User: The target is a sulphotransferase Stf0 domain-containing protein from Pseudoalteromonas, and the binder is a 71-residue minibinder.

Target: MFSGQIERFVILSAPRSGSNMLCTMLQSHPDILCHHEIFNPKGVFYALSLRGGEFSVANDIRHRDAQPLSCLERIWQLDLGHKAVGFKMTHCQNQTVFSRLLHDSSIKKIILERRNQLKVHVSKLIAEQSGVWEDYGVSPPQARCQVKVDIQQLQTDIALNKSYYQHIRDTLHSSGQEWCEVEYEAIKTSSQQRIVLEFLNMSNAPLIAQSRKQTPRDLREVIANYQELLCCDEPALRSQLTSLEG

Starting design: MDVDEILKNGKITITFDGDKVELIAEDKDIRKKLEEEMADKLKSSGSNKFTIDASNLFVIAQFISDILKQR

The predicted pose of the binder on its target:
């Protein structure tokens, strides 16, 4: 029988925080199997390499939703020869699974956060308008999108994301769990990658992303009311609006 | 269900005052269930108004989402 235990992990992030990039980077490691959103209401999104072959996305939804904890156990058991198996989960997905994941200390938690929350919000608006939620480099270039930012909607999204991360961190802290923090803005640095791999008990290796950013570095290209926002008396908003990083 | 759908389908309006959130719930069933089951995370401040600490917004949103999914 094999001597090692399979590492089990979950990437927890708000939407539009770079979680697909992190998933594809982890999947590029020879010992890691990293799925996407297993508990997305619209599909069971396995690792990209599996979707075109042995796994059907659409046919598992009804069975998964009827027995979500059984689905979770099957995901852990289906390691396909890897030493670590994980997936990503965003807020407002299956709450029974989310609660189980947070309280099971045998499952490692990676919290992925994007510090520039304005770009998170703009990325969401672009995806909603275009219908394109992922870009892996094979799709035609999208038509130029112009989106209008409503300050109250932005505040709501930021507050929801902050409270989501606070809830996760409080729950993990109060249960005595350790977790790994990943900052989207540093995701491609060797130091961030090493920290994640060490947390997962994986050997150091170069990690290769397959996804592209959908939000331009310069938000003037995509925000129709950019000048209105720039004149707003909010230093934090102005800072995020003019930042080319993130 | 994302946050925008939760707010729209639940007929929820949110206004911010610092770290406090004023939540207006037009749906009677949602109001009643918030008062019954989430009393430790909100205060009633009018017939259809609640005050929440912003740190509880995610938990409240998930509760509303669960109500909407059962309809």
């Amino acid at each position: 029988m094999f001597s090692g235990q399979i590492e089990r992990f979950v990437i927890l992030s708000a939407p539009r925080s770079g979680s697909n990039m992190l998933c594809t980077m982890l999947q590029s490691h020879p010992d890691i199997l990293c799925h996407h959103e297993i508990f997305n209401p619209k599909g069971v999104f396995y690792a990209l390499s599996l979707r075109g072959g042995e796994f059907s996305v659409a046919n598992d939804i009804r069975h998964r939703d009827a027995q979500p904890l059984s689905c979770l156990e099957r995901i852990w058991q289906l390691d396909l020869g890897h030493k670590a198996v994980g997936f990503k989960m965003t807020h407002c997905q299956n709450q029974t699974v989310f609660s189980r994941l947070l309280h099971d200390s045998s499952i490692k938690k990676i919290i992925l956060e994007r510090r520039n929350q304005l770009k998170v919000h703009v990325s969401k608006l672009i995806a909603e308008q275009s219908g394109v939620w992922e870009d892996y480099g094979v799709s035609p270039p999208q038509a130029r999108c112009q989106v209008k930012v409503d300050i109250q909607q932005l505040q709501t999204d930021i507050a929801l994301n902050k409270s989501y991360y606070q809830h996760i961190r409080d729950t993990l802290h109060s249960s005595g769990q350790e977790w790994c923090e990943v900052e989207y803005e540093a995701i491609k640095t060797s130091s961030q990658q090493r920290i994640v791999l060490e947390f997962l008990n994986m050997s150091n290796a170069p990690l290769i992303a397959q996804s592209r950013k959908q939000t331009p570095r310069d938000l003037r290209e995509v925000i129709a009311n950019y000048q209105e926002l720039l004149c707003c008396d909010e230093p934090a908003l102005r800072s995020q609006l003019t930042s080319l990083e993130g | 269900m994302d946050v925008d759908e939760i707010l729209k389908n639940g007929k929820i309006t949110i206004t911010f005052d610092g770290d406090k959130v004023e939540l207006i719930a037009e749906d009677k069933d949602i109001r009643k269930k918030l008062e019954e089951e989430m009393a430790d995370k909100l205060k009633s401040s009018g017939s259809n108004k609640f005050t929440i600490d912003a740190s509880n917004l995610f938990v409240i949103a998930q509760f509303i989402s669960d109500i909407l999914k059962q309809r």

How does the binder sit?

Expert: Its third helix sets Phe58 among the target's His91, Phe98, Leu160, Ser163, Tyr164 and His167. Binder residues Val3, Phe16, Leu57 and Val59 extend this largely nonpolar contact. The binder's Gln62 hydrogen-bonds to the backbone of target Cys92, and its Asp4 forms a salt bridge with target Lys124. All structures and effects here are computed by comparing predicted interfaces, not measured.

User: What do Ala54Ile, Phe58Leu and Ala61Pro do to the binder?

Expert: They are expected to reduce affinity greatly, so the starting design remains the current lead. The variant cannot be placed reliably, leaving its contacts unknown. Leucine may underfill the space around Phe58, while proline probably disturbs the third helix where Ala61 grazes target Leu160.

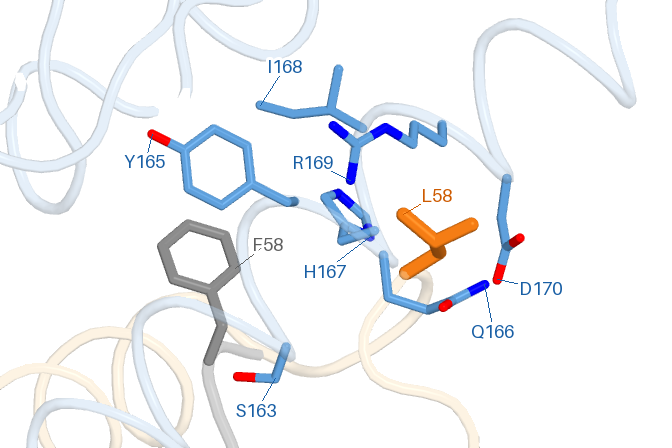
Phe58Leu is overlaid on the earlier pose near target Ser163 and His167, with the old side chain gray, the new one orange and target residues blue. In every panel, a dashed line is a polar contact in that particular model; the text goes by what most predictions agree on, which may be fewer bonds.

User: What about Phe58Val with Val59Ala?

Expert: The modelled interface deteriorates sharply, with no dependable binding position. Both original side chains lie against target His167, and shrinking them together plausibly removes too much nonpolar surface.

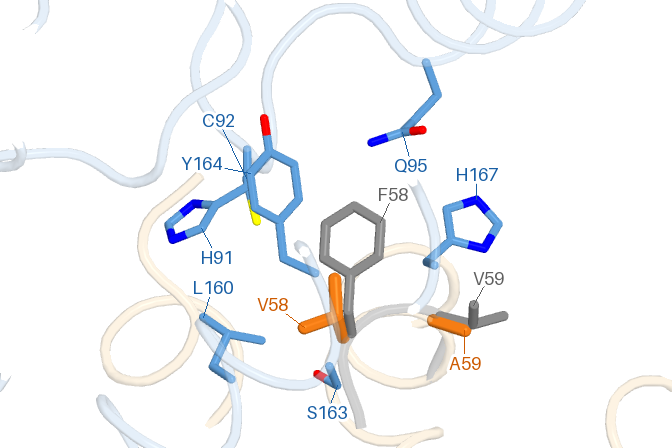
Phe58Val and Val59Ala are superimposed on the earlier pose beside target His91, Tyr164 and His167.

User: And Val3Trp with Ala61Ser?

Expert: This pair is expected to reduce affinity substantially, and its placement is uncertain. Binder Val3 rests on target Leu160, which Ala61 also brushes. Tryptophan may be too bulky there, and serine's hydroxyl may suit that greasy neighbor poorly.

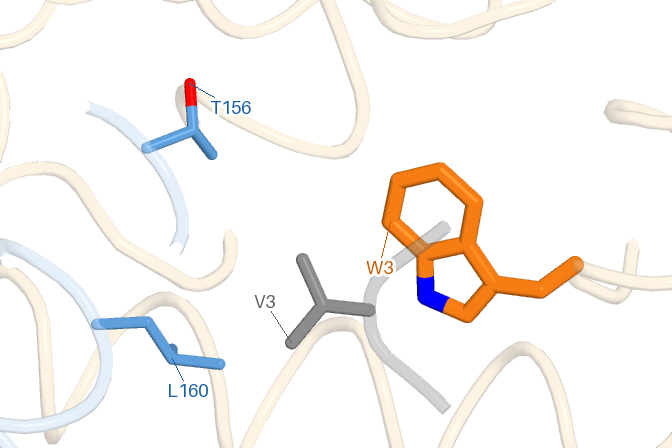
Val3Trp is laid onto the earlier pose near target Thr156 and Leu160.

User: How do Ile14Leu, Val21Ile and Asn48Gln fare?

Expert: The modelled interface improves, and this design becomes the current lead. On the binder's first strand, Ile14 skims target Gln152 and Thr156, while Leu14 skims only Thr156. Positions 21 and 48 have no lasting target contact before or after. Binder Gln62 gains a hydrogen bond to target Gln95, perhaps through a small adjustment of the fold, but the mutated residues' own contacts don't explain the gain.

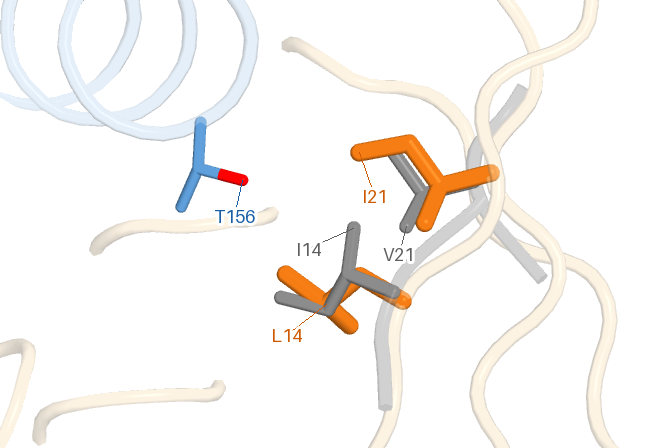
Ile14Leu and Val21Ile are shown with target Thr156.

User: What happens on adding Asp4Glu, Met38His and Ser65Ala?

Expert: They are expected to reduce affinity markedly. The longer Glu4 trades the salt bridge with target Lys124 for a hydrogen bond to target Gln153, while binder positions 38 and 65 stay off the interface. Losing the charge pair may outweigh new hydrogen bonds from the backbones of binder Ser55 and Leu57 to target Ser163.

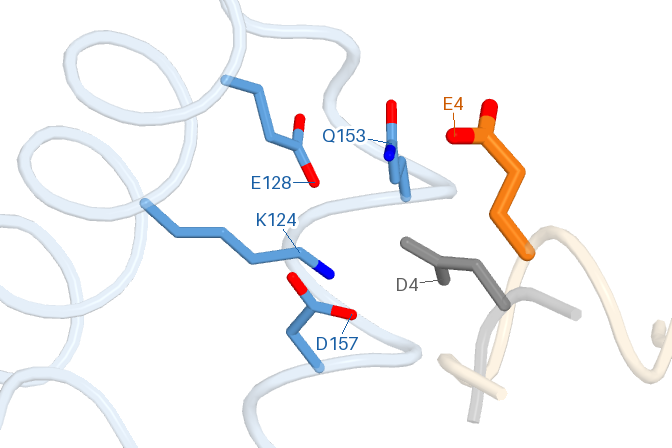
Asp4Glu appears among target Lys124, Glu128, Gln153 and Asp157.

User: What about Leu14Val, Leu57Tyr and Gln62Asn?

Expert: The modelled interface deteriorates severely, and no trustworthy arrangement emerges. Tyrosine may crowd target Ala159 and Leu160 where leucine fits, and the shorter asparagine may fail to reach target Gln95. Binder Leu14 has only a glancing contact to lose.

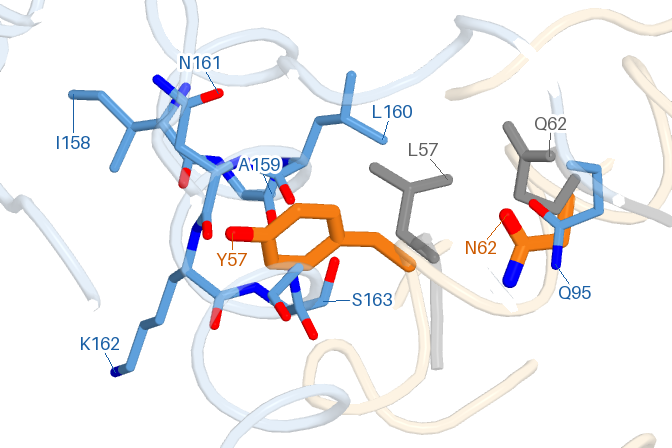
Leu57Tyr and Gln62Asn are overlaid on the earlier pose near target Gln95, Ala159 and Leu160.

User: And Ala61Met with Lys69Leu?

Expert: This design is expected to enhance affinity and becomes the current lead, keeping the three earlier mutations. Binder Met61 settles against target Leu160, which alanine hardly reaches, and the backbones of binder Ser55 and Leu57 gain hydrogen bonds to target Ser163. Position 69 loses a faint contact with target Gln93. Methionine's flexible, nonpolar chain plausibly fills a gap, although neither mutation is tested alone.

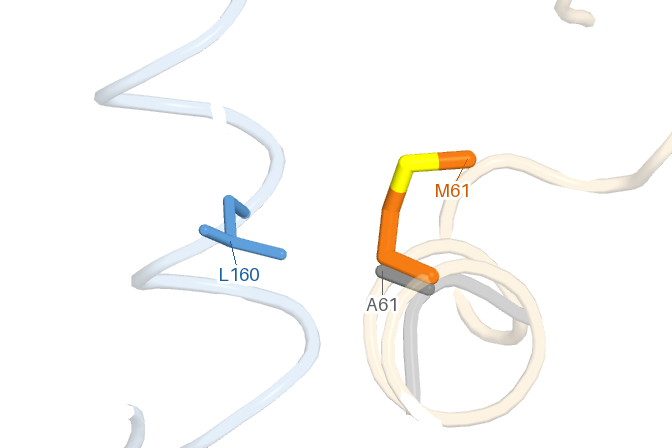
Ala61Met is shown beside target Leu160.

User: What follows from Met61Ile and Gln62Tyr?

Expert: The modelled interface deteriorates greatly. Ile61 still meets target Leu160, Tyr62 hydrogen-bonds with target Gln95 and reaches Phe98, and binder Ile6 now meets target Cys92. However, binder Ser55 and Leu57 lose their backbone bonds to target Ser163. The branched isoleucine or the large ring may shift the helix, so added contacts need not mean a better fit.

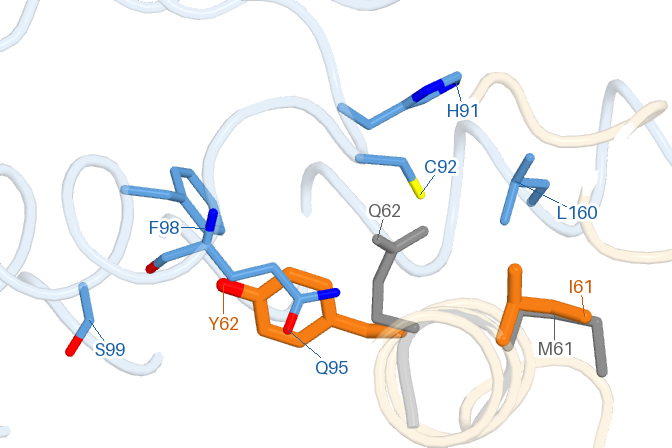
Gln62Tyr and Met61Ile appear with target Gln95, Phe98 and Leu160.

User: How about Asn56His and Phe58Pro?

Expert: They are expected to reduce affinity drastically, and the binder has no convincing placement. Its Asn56 only brushes target Ser163, so the likelier cause is proline, which removes the central ring and lacks the backbone NH used in hydrogen bonding.

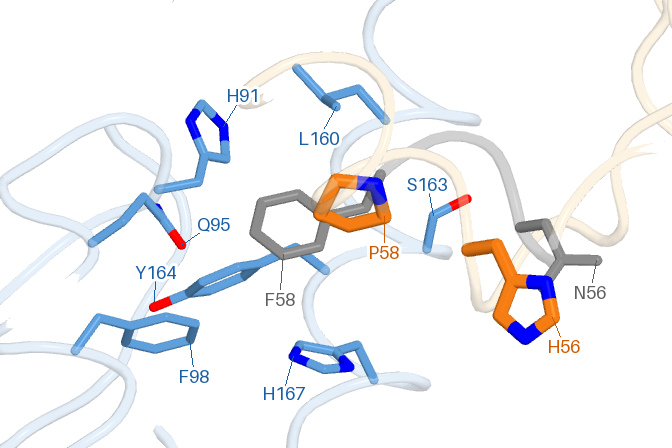
Phe58Pro and Asn56His are drawn with target His91, Ser163 and Tyr164.

User: What do Asp4Glu, Leu57Met and Gln62His do?

Expert: The modelled interface deteriorates steeply. Glu4 loses the salt bridge to target Lys124 while staying near the negative Glu128. His62 still touches target Gln95 but no longer hydrogen-bonds to it. Met57 keeps leucine's contacts and adds target Thr156, which suggests the polar losses matter more.

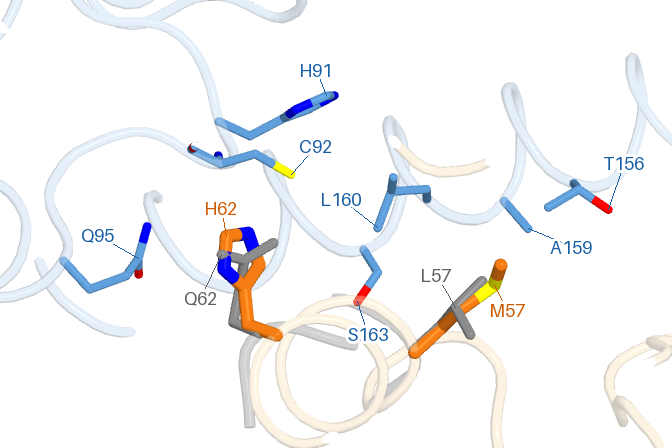
Leu57Met and Gln62His are shown with target Gln95, Thr156, Ala159 and Leu160.

User: And Leu14Met with Leu57Asp?

Expert: These are expected to reduce affinity greatly, with no reliable pose to inspect. In the current lead, Leu14 bonds through its backbone to target Gln152, which methionine could also do. Aspartate is more suspect, since it would bring a charge against the target's nonpolar Ala159 and Leu160.

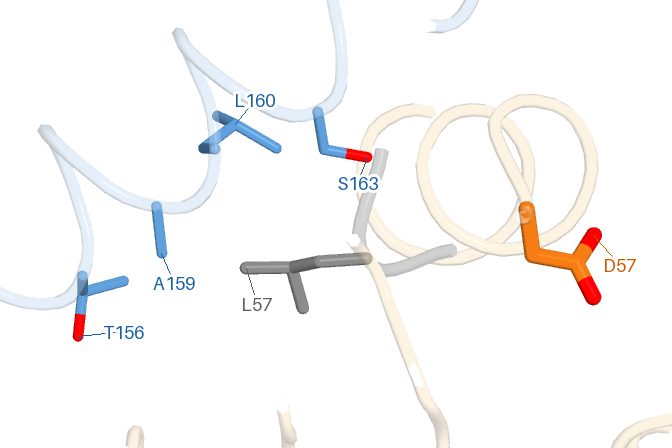
Leu57Asp is superimposed on the earlier pose beside target Ala159 and Leu160.

User: What about Leu14Tyr and Ser55Gln?

Expert: Here the modelled interface deteriorates sharply. Tyr14 leans on target Thr156, and the backbone bond to target Gln152 passes from binder position 14 to Phe16. Gln55 keeps the backbone bond to target Ser163, and binder Ile6 gains contact with target Cys92. The strand may slide to accommodate the ring, but the contacts don't explain so large a loss.

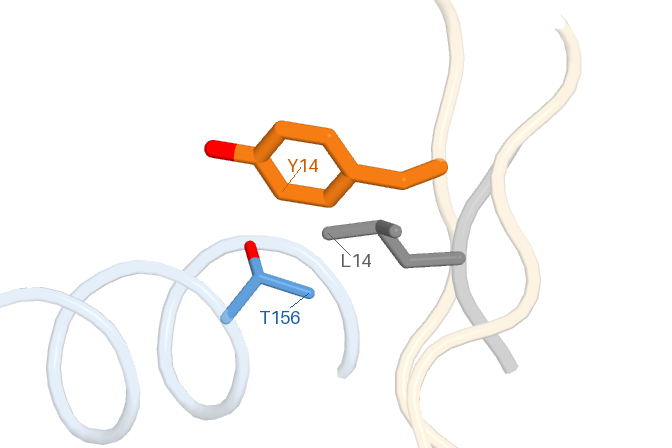
Leu14Tyr appears next to target Thr156.

User: How do Ala54Gly, Leu57Ala and Phe58Leu compare?

Expert: Together they are expected to reduce affinity severely, leaving the binding position unresolved. Smaller side chains at 57 and 58 probably uncover the patch around target Leu160. Glycine, replacing an alanine that skims target Ser163, may also loosen the helix.

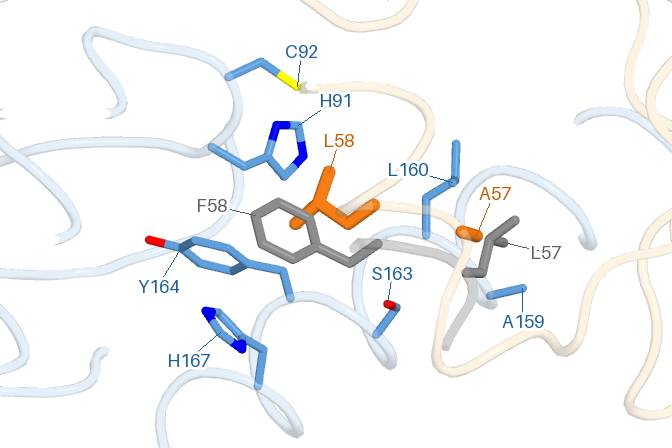
Phe58Leu and Leu57Ala are laid onto the earlier pose near target Ala159, Leu160 and Tyr164.

User: And Met61Leu with Leu69Asn?

Expert: The modelled interface deteriorates, though less steeply. Leu61 makes only light contact with target Leu160, where methionine sits snugly, and binder position 69 stays off the target. This supports the idea that methionine's reach matters, although asparagine could also weaken the helix.

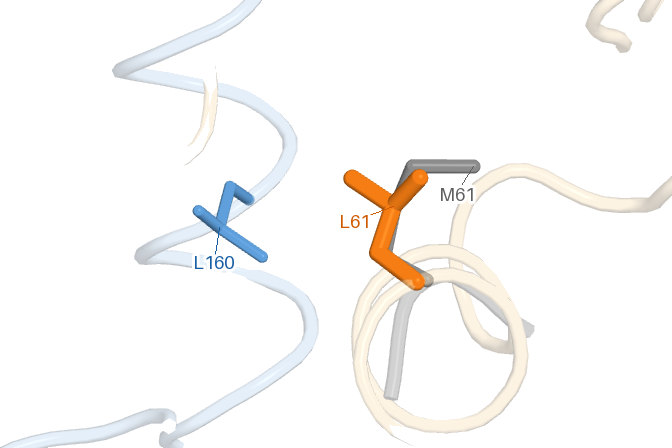
Met61Leu is drawn beside target Leu160.

User: What happens with Asp4Ser, Phe58Trp and Asp66Leu?

Expert: The design is expected to reduce affinity. Trp58 keeps all of phenylalanine's partners and adds target Gln95, but Ser4 gives up the salt bridge to target Lys124, and Leu66 loses aspartate's faint touch on target Gln95. The setback is milder than in the designs that remove the aromatic ring, so tryptophan may be tolerated.

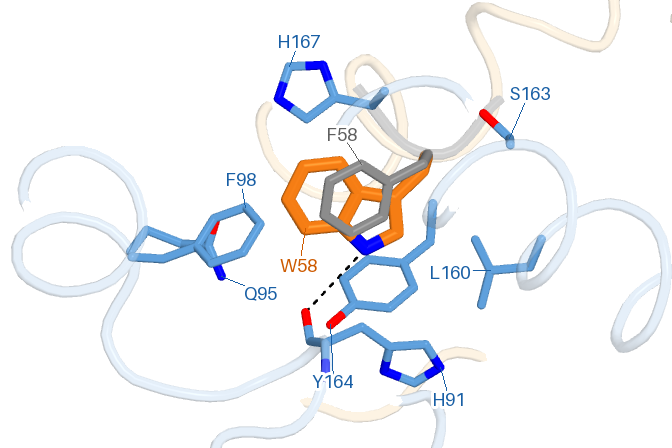
Phe58Trp sits among target His91, Gln95, Phe98, Tyr164 and His167.

User: What about Phe16Met, Phe58Leu and Val59Ile?

Expert: The modelled interface deteriorates greatly, with no credible docking. Binder Phe16 normally covers target Gln155, Thr156 and Ala159, so replacing both rings probably weakens two patches at once. The effect of a larger Ile59 beside target His167 cannot be separated out.

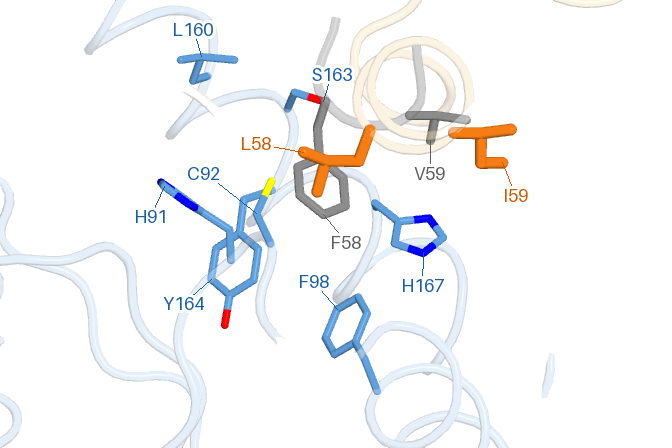
Phe58Leu and Val59Ile are overlaid on the earlier pose near target Phe98, Tyr164 and His167.

User: Which design is best overall?

Expert: The one carrying Ile14Leu, Val21Ile, Asn48Gln, Ala61Met and Lys69Leu. Its interface is confidently predicted, and together these mutations are expected to enhance affinity greatly over the start.

Final design: MDVDEILKNGKITLTFDGDKIELIAEDKDIRKKLEEEMADKLKSSGSQKFTIDASNLFVIMQFISDILLQR

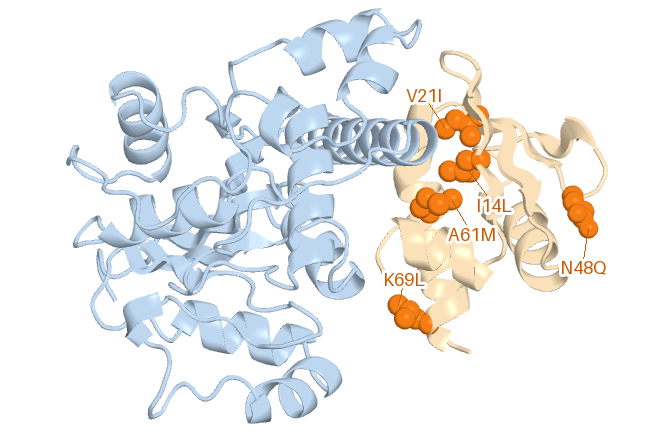
The final complex shows the target in pale blue and the binder in pale orange, with mutated side chains as orange spheres.

User: What does this target want from a binder?

Expert: The predictions favor an aromatic ring at binder position 58, with phenylalanine best supported, nestled among target His91, Phe98, Tyr164 and His167. Around it they favor nonpolar side chains of fitting size: Val3, Leu57 and the long Met61 against target Leu160, Val59 against target His167, and Phe16 over target Thr156 and Ala159.

The favored polar links join binder Asp4 to target Lys124, which binder Asp2 also pairs with in the final design, and binder Gln62 to target Gln95. The binder's backbone bonds to target Ser163 from positions 55, 57 and 58, and to target Gln152 from position 14.

The predictions disfavor designs that lose the ring at 58, put proline in the third helix, place a charged, tiny or aromatic residue at 57, add large rings at 3 or 14, or replace Asp4, Met61 or Gln62. Because every design changes several residues, each of these preferences remains an inference.